Researcher: The target is a GIY-YIG domain-containing protein from Archaeoglobaceae.

Its sequence: MYSCEHKDSGKKEWLPSYNYILRLHTYCGSCGTVKNVTTDRGRGIGYFSNVLSRMRAHLERKGYKVGRAQIRLVLLEFESSGFADPYSVSFSQQKEVFAAIVRKYVKVTKGYVMGFME

The starting nanobody: QVQLQESGGGLVQAGGSLRLSCAASGYTVSKYNNGWYRQAPGKEREFVAAILVSGVLNYADSVKGRFTISRDNAKNTVYLQMNSLKPEDTAVYYCAANELGRDGKPYWGQGTQVTVSS

The two are predicted to dock like this:
């Protein structure tokens, strides 16, 4: 069948991040043709790496030390947390989980971490 | 030689409860990110829940408030308590374990069938 109106919402996948930008590819559920390519600057691992970098810089300006090992552990744990399937996890839920992980390794409040995420 | 063995699946009425177990060997559950995924016939495998190395919990939006993941370090076992079950929860449930720093590729169990009748 060659005539498809592409009305069926199908498979979605996040493809390679670049400079903290992920691209969401949406496929037609009927024919598999790529319907849409969008970005979600708020959902990639690069976004959360940037959050940590800004948070670390802010803490260090205040005289607190945040080691690179701690930052690396946060990202490794978050990356392995089910983040590979963003369709099952809302952006709000990603932020909550990320902040919870940060607080296991860095002595900050939830509100402080959330303040670096839009 | 990481091995994961699921148990506790079965047939249950809608509104009912089940507890799945994932007995782990070849690794210590508290040192890995552990999770549950499910796959219904004709659908892609989807994320359900995770308990991270740090103790942080992560749930898919579709199960949040109904399912609870936990672990028992003494028994080296991960659990999924499933309450208020719905027919759409019918699937094969797989436990998974992710070693931090292994590109996020999990070790998988063999799966246990959960069937929720109306």

Modeller: All the structures and effects here are model predictions, untested by experiment.

Researcher: The binder's N33, in CDR1, hydrogen-bonds to the backbone of target E77 and S80. Would N33->D hurt how this binder sticks?

Modeller: Yes, it's predicted to hurt badly, and the starting design remains the incumbent. No reliable bound arrangement emerges. Aspartate lacks asparagine's hydrogen-bond donor and brings negative charge near target E77; either could be responsible.

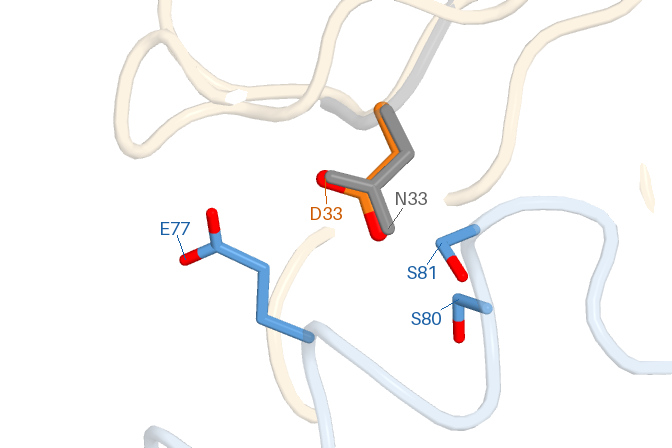
N33->D overlaid on the earlier pose, with the old side chain gray, the new one orange, and target E77, S80 and S81 blue. These views use one predicted model apiece and draw its polar contacts as dashes; the text counts only contacts that most of the models share.

Researcher: Binder D103, in CDR3, makes no lasting contact with the target. What verdict would you give D103->S?

Modeller: Favourable; predicted binding goes up, making this the incumbent. The pose shifts, S103 hydrogen-bonds to target E79, and binder N98 settles against target S80. Removing a negative charge near E79 may relieve repulsion.

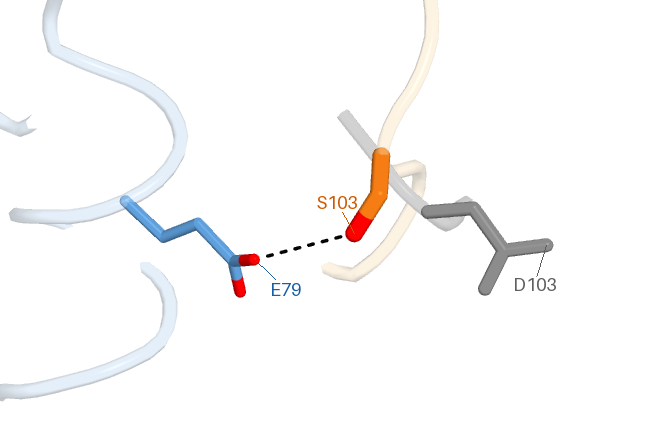
D103->S beside target E79.

Researcher: In CDR2, binder L52 rests against target E77, S81 and I101. Would L52->M tighten or loosen the grip?

Modeller: Loosen it sharply, by the prediction, so leucine stays. The model cannot place this variant with confidence. Methionine is also hydrophobic, but its longer, flexible chain may fit this spot less well.

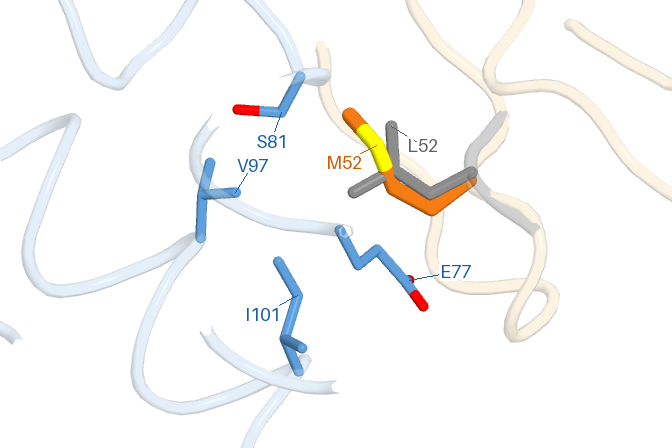
L52->M overlaid on the earlier pose, with target E77, S81, V97 and I101.

Researcher: Binder L100, in CDR3, lies against L76 and E77 on a target helix. Would L100->F hurt binding?

Modeller: Yes, a large loss is predicted, and the swap is dropped. There is no trustworthy pose to inspect, but a rigid aromatic ring may be too bulky against that helix.

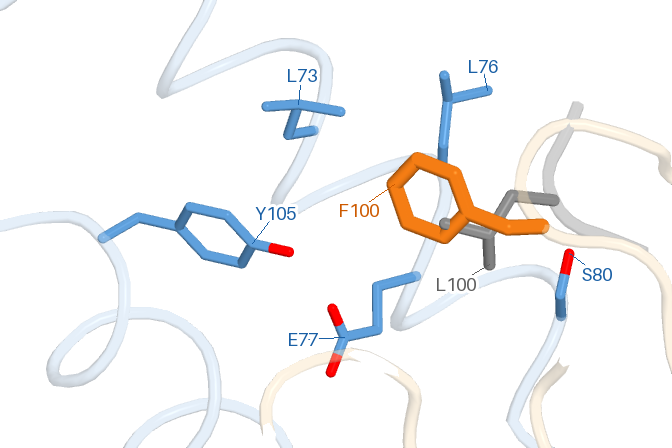
L100->F overlaid on the earlier pose, with target L73, L76, E77, S80 and Y105.

Researcher: Binder N98, also in CDR3, touches target S80 and hydrogen-bonds to its backbone. What is your verdict on N98->R?

Modeller: Favourable; computed binding improves, and R98 joins the incumbent. Arginine still leans on target S80 but gives up the hydrogen bond, so the contacts don't explain the gain.

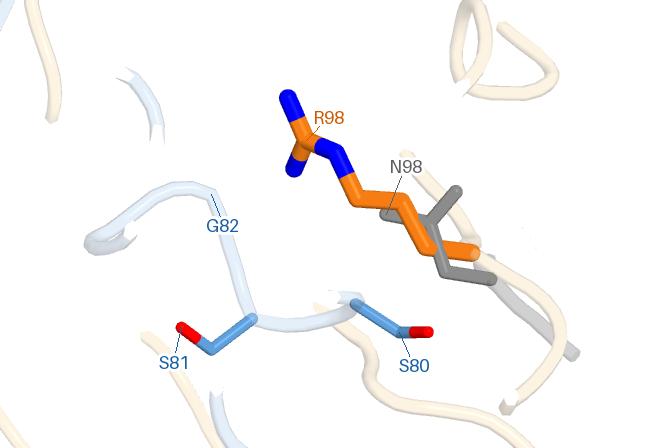
N98->R with target S80, S81 and G82.

Researcher: Binder S103 now only grazes target E79. Would S103->Y tighten or loosen the grip?

Modeller: Neither, likely; predicted binding is about level, so serine stays. Tyrosine finds no stable partner, though binder N58 gains a hydrogen bond to target Q93. The position seems to have room for a large neutral residue without rewarding it.

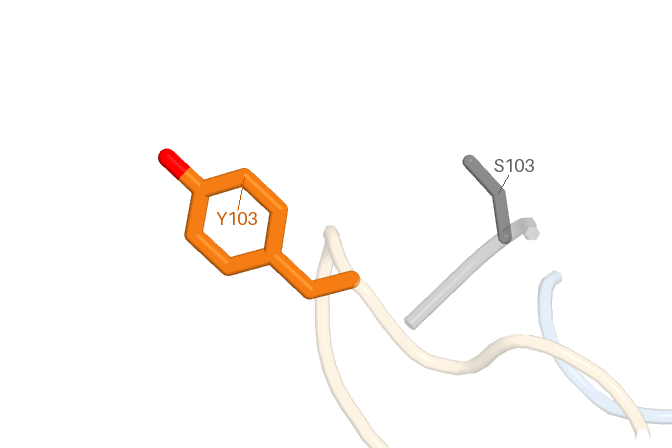
S103->Y, with the old binder overlaid on the new pose and no target residue near enough to draw.

Researcher: Binder N58, in CDR2, sits against target F83 and V97. Would N58->L hurt how the binder sticks?

Modeller: No, it's predicted to help, and the incumbent takes on L58. Leucine meets the same two residues, while binder G101 gains a backbone-to-backbone hydrogen bond with target L76. A nonpolar side chain probably suits the greasy surface of F83 and V97 better than an amide does.

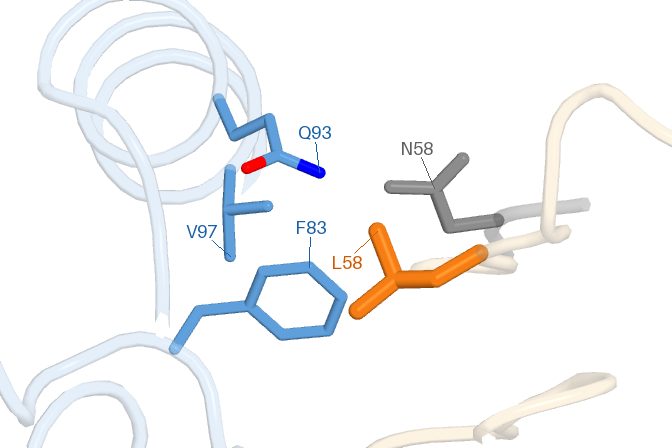
N58->L with target F83, Q93 and V97.

Researcher: Binder N33 now hydrogen-bonds to the side chain of target S80, as well as the backbone of E77 and S80. How would you judge N33->V?

Modeller: Strongly unfavourable; modelled binding falls, and the incumbent stands. Valine merely rests on target S80, and the pose moves. Binder S54 gains a backbone hydrogen bond to target K104, but binder V56 leaves target I101 and binder G101 loses its bond. Losing the amide's hydrogen bonds probably unseats the binder.

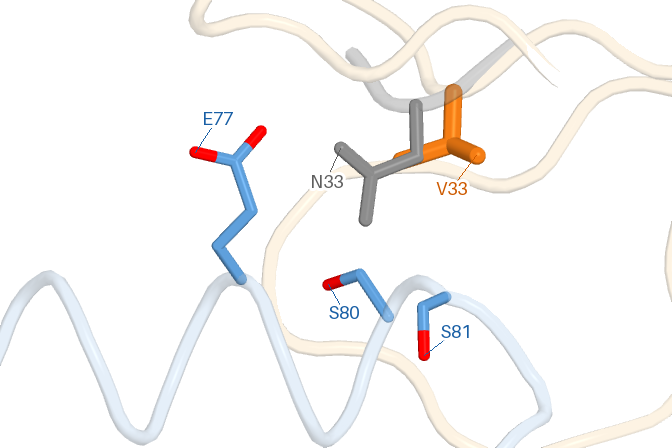
N33->V with target E77, S80 and S81.

Researcher: In the incumbent, binder S103 lies against target E79. Would S103->T tighten or loosen the hold?

Modeller: Neither, according to the model, so serine is kept. Threonine just brushes E79. With serine, threonine and tyrosine faring alike, the earlier gain here probably owes more to removing aspartate than to any particular contact.

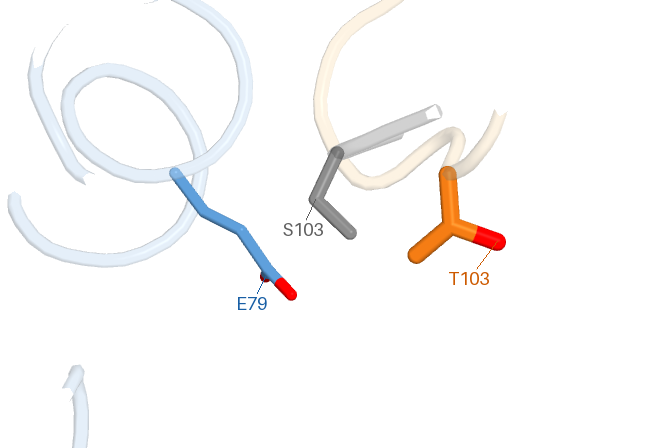
S103->T beside target E79.

Researcher: Binder R102, in CDR3, skims target E79 and S80. Would R102->Y hurt binding?

Modeller: No, the prediction shows no real effect, and the incumbent is unchanged. Tyrosine touches the same pair just as lightly, suggesting that this side chain contributes little, even when positively charged near a glutamate.

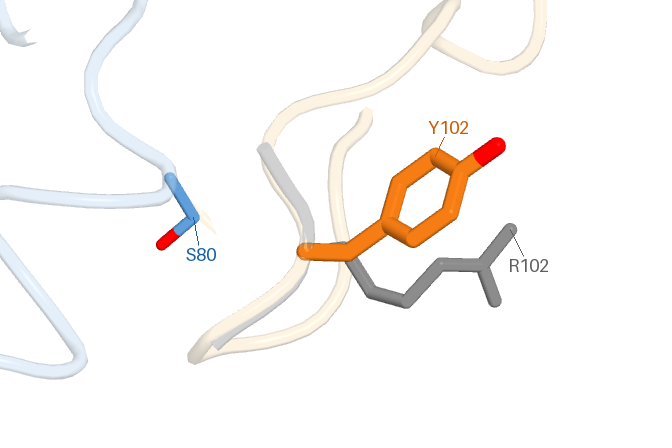
R102->Y beside target S80.

Researcher: Binder V56, in CDR2, nestles against A100, I101 and K104 on another target helix. What verdict does V56->L get?

Modeller: Unfavourable; predicted binding drops steeply, so valine stays. The variant has no dependable docked position. Leucine reaches farther than valine and may crowd the helix.

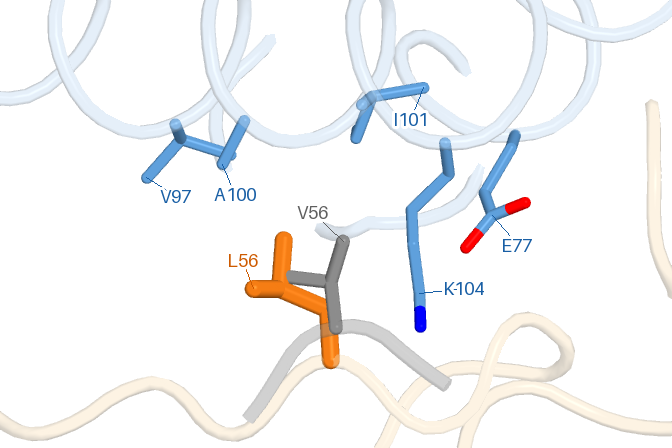
V56->L with target E77, V97, A100, I101 and K104.

Researcher: Binder R98 leans on target S80. Would R98->Y tighten or loosen the grip?

Modeller: It's expected to loosen it greatly, so arginine is retained. Tyrosine still meets S80, but binder G101 loses its bond to target L76, and binder S103 parts from target E79. The stiff ring may disturb how CDR3 lies, where flexible arginine or smaller asparagine can be accommodated.

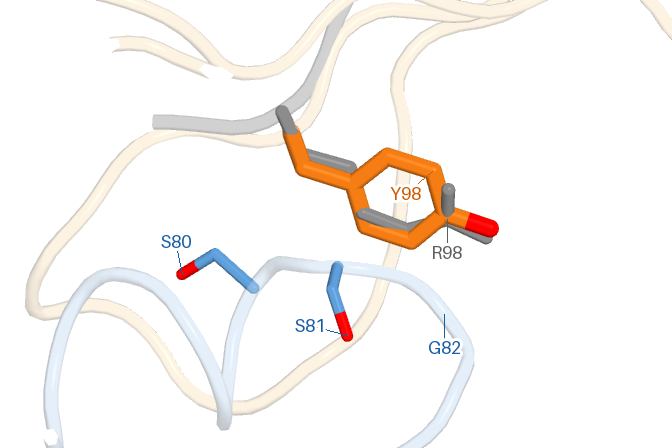
R98->Y with target S80, S81 and G82.

Researcher: This trial returns to binder N33 and its hydrogen bonds with target E77 and S80. Would N33->A hurt?

Modeller: Yes, it's predicted to weaken binding, though less than valine, and N33 stays. Alanine touches target S80 without those bonds, and binder L52 loses contact with target E77. Such a small residue is unlikely to clash, which points to the missing hydrogen bonds.

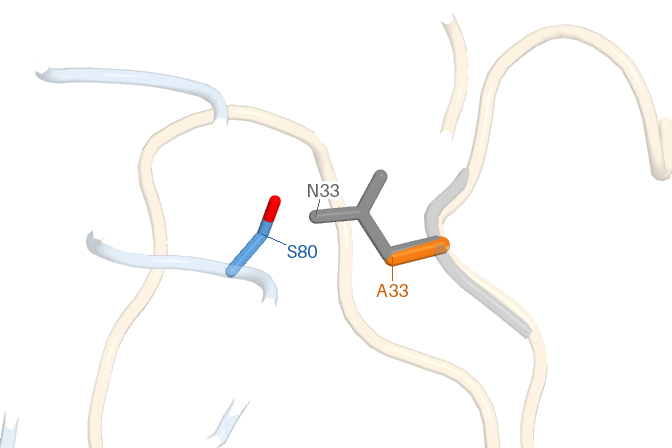
N33->A beside target S80, with the old binder overlaid on the new pose.

Researcher: Binder L52 still contacts target E77, S81 and I101. What is the verdict on L52->I?

Modeller: Very unfavourable; computed binding goes down, and the swap is discarded. No convincing complex is predicted. Isoleucine matches leucine in size but branches closer to the backbone. Together with methionine, it suggests that shape matters here beyond hydrophobicity.

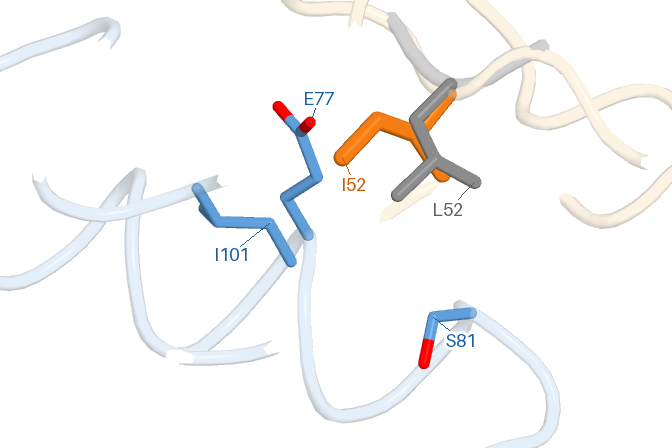
L52->I overlaid on the earlier pose, with target E77, S81 and I101.

Researcher: N33->L replaces the binder's amide, bonded to target E77 and S80, with a hydrocarbon of similar shape. Tighter or looser?

Modeller: Much looser in the prediction, so the incumbent holds. The binder shifts, setting L33 against target S81 and R102 against target E79. Binder L52, G101 and S103 lose their respective contacts with target E77, L76 and E79. Similar shape apparently cannot replace hydrogen bonding.

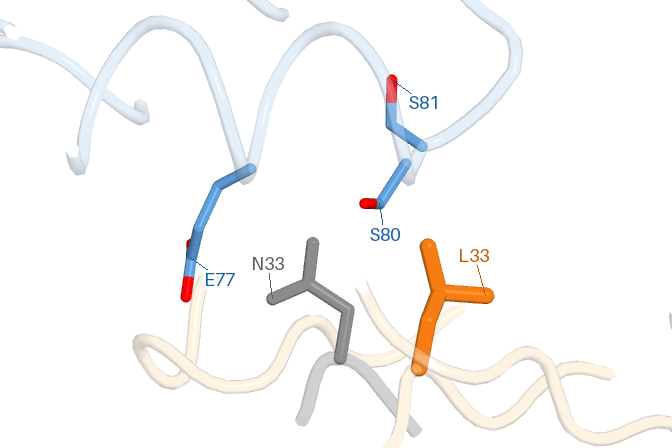
N33->L with target E77, S80 and S81.

Researcher: Binder V56 remains against target A100, I101 and K104. Would V56->I hurt how the binder sticks?

Modeller: Yes, it's predicted to hurt a great deal, and valine is kept. Isoleucine touches the same residues and binder R98 picks up target G82, but binder G101 loses its bond to target L76. As with leucine, one extra carbon may be too much, here perhaps nudging CDR3 out of place.

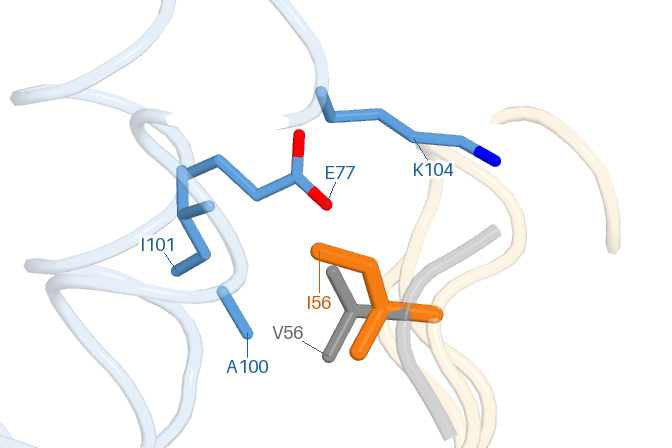
V56->I with target E77, A100, I101 and K104.

Researcher: Which design comes out best overall?

Modeller: The one carrying D103->S + N98->R + N58->L. It is predicted to bind far better than the start, with a confidently modelled interface.

Its sequence: QVQLQESGGGLVQAGGSLRLSCAASGYTVSKYNNGWYRQAPGKEREFVAAILVSGVLLYADSVKGRFTISRDNAKNTVYLQMNSLKPEDTAVYYCAARELGRSGKPYWGQGTQVTVSS

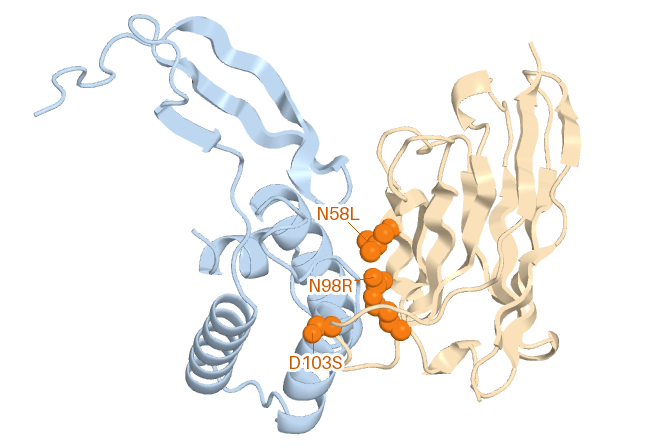
The whole final complex, target pale blue and binder pale orange, with the swapped side chains L58, R98 and S103 as orange spheres.

Researcher: What does this target want from a binder?

Modeller: The predictions favour hydrogen bonds along the target helix around L76 to S80. Binder N33 supplies an amide for E77 and S80, S54 bonds to E77, and the G101 backbone bonds to L76, though the latter two positions are never varied.

Around these, they favour closely fitted aliphatic side chains on the binder: L52 against target E77, S81 and I101; V56 against target A100, I101 and K104; L100 against target L76 and E77; and L58 against target V97 and F83. The binder's framework F47 also meets F83. At binder position 98, arginine does best of those tried, while 102 and 103 are more forgiving.

They disfavour aspartate at binder positions 33 and 103, near the target's glutamates, as well as nonpolar residues at 33 and aromatic rings at 98 or 100. Even conservative swaps look costly if they reshape the binder's L52 or enlarge its V56.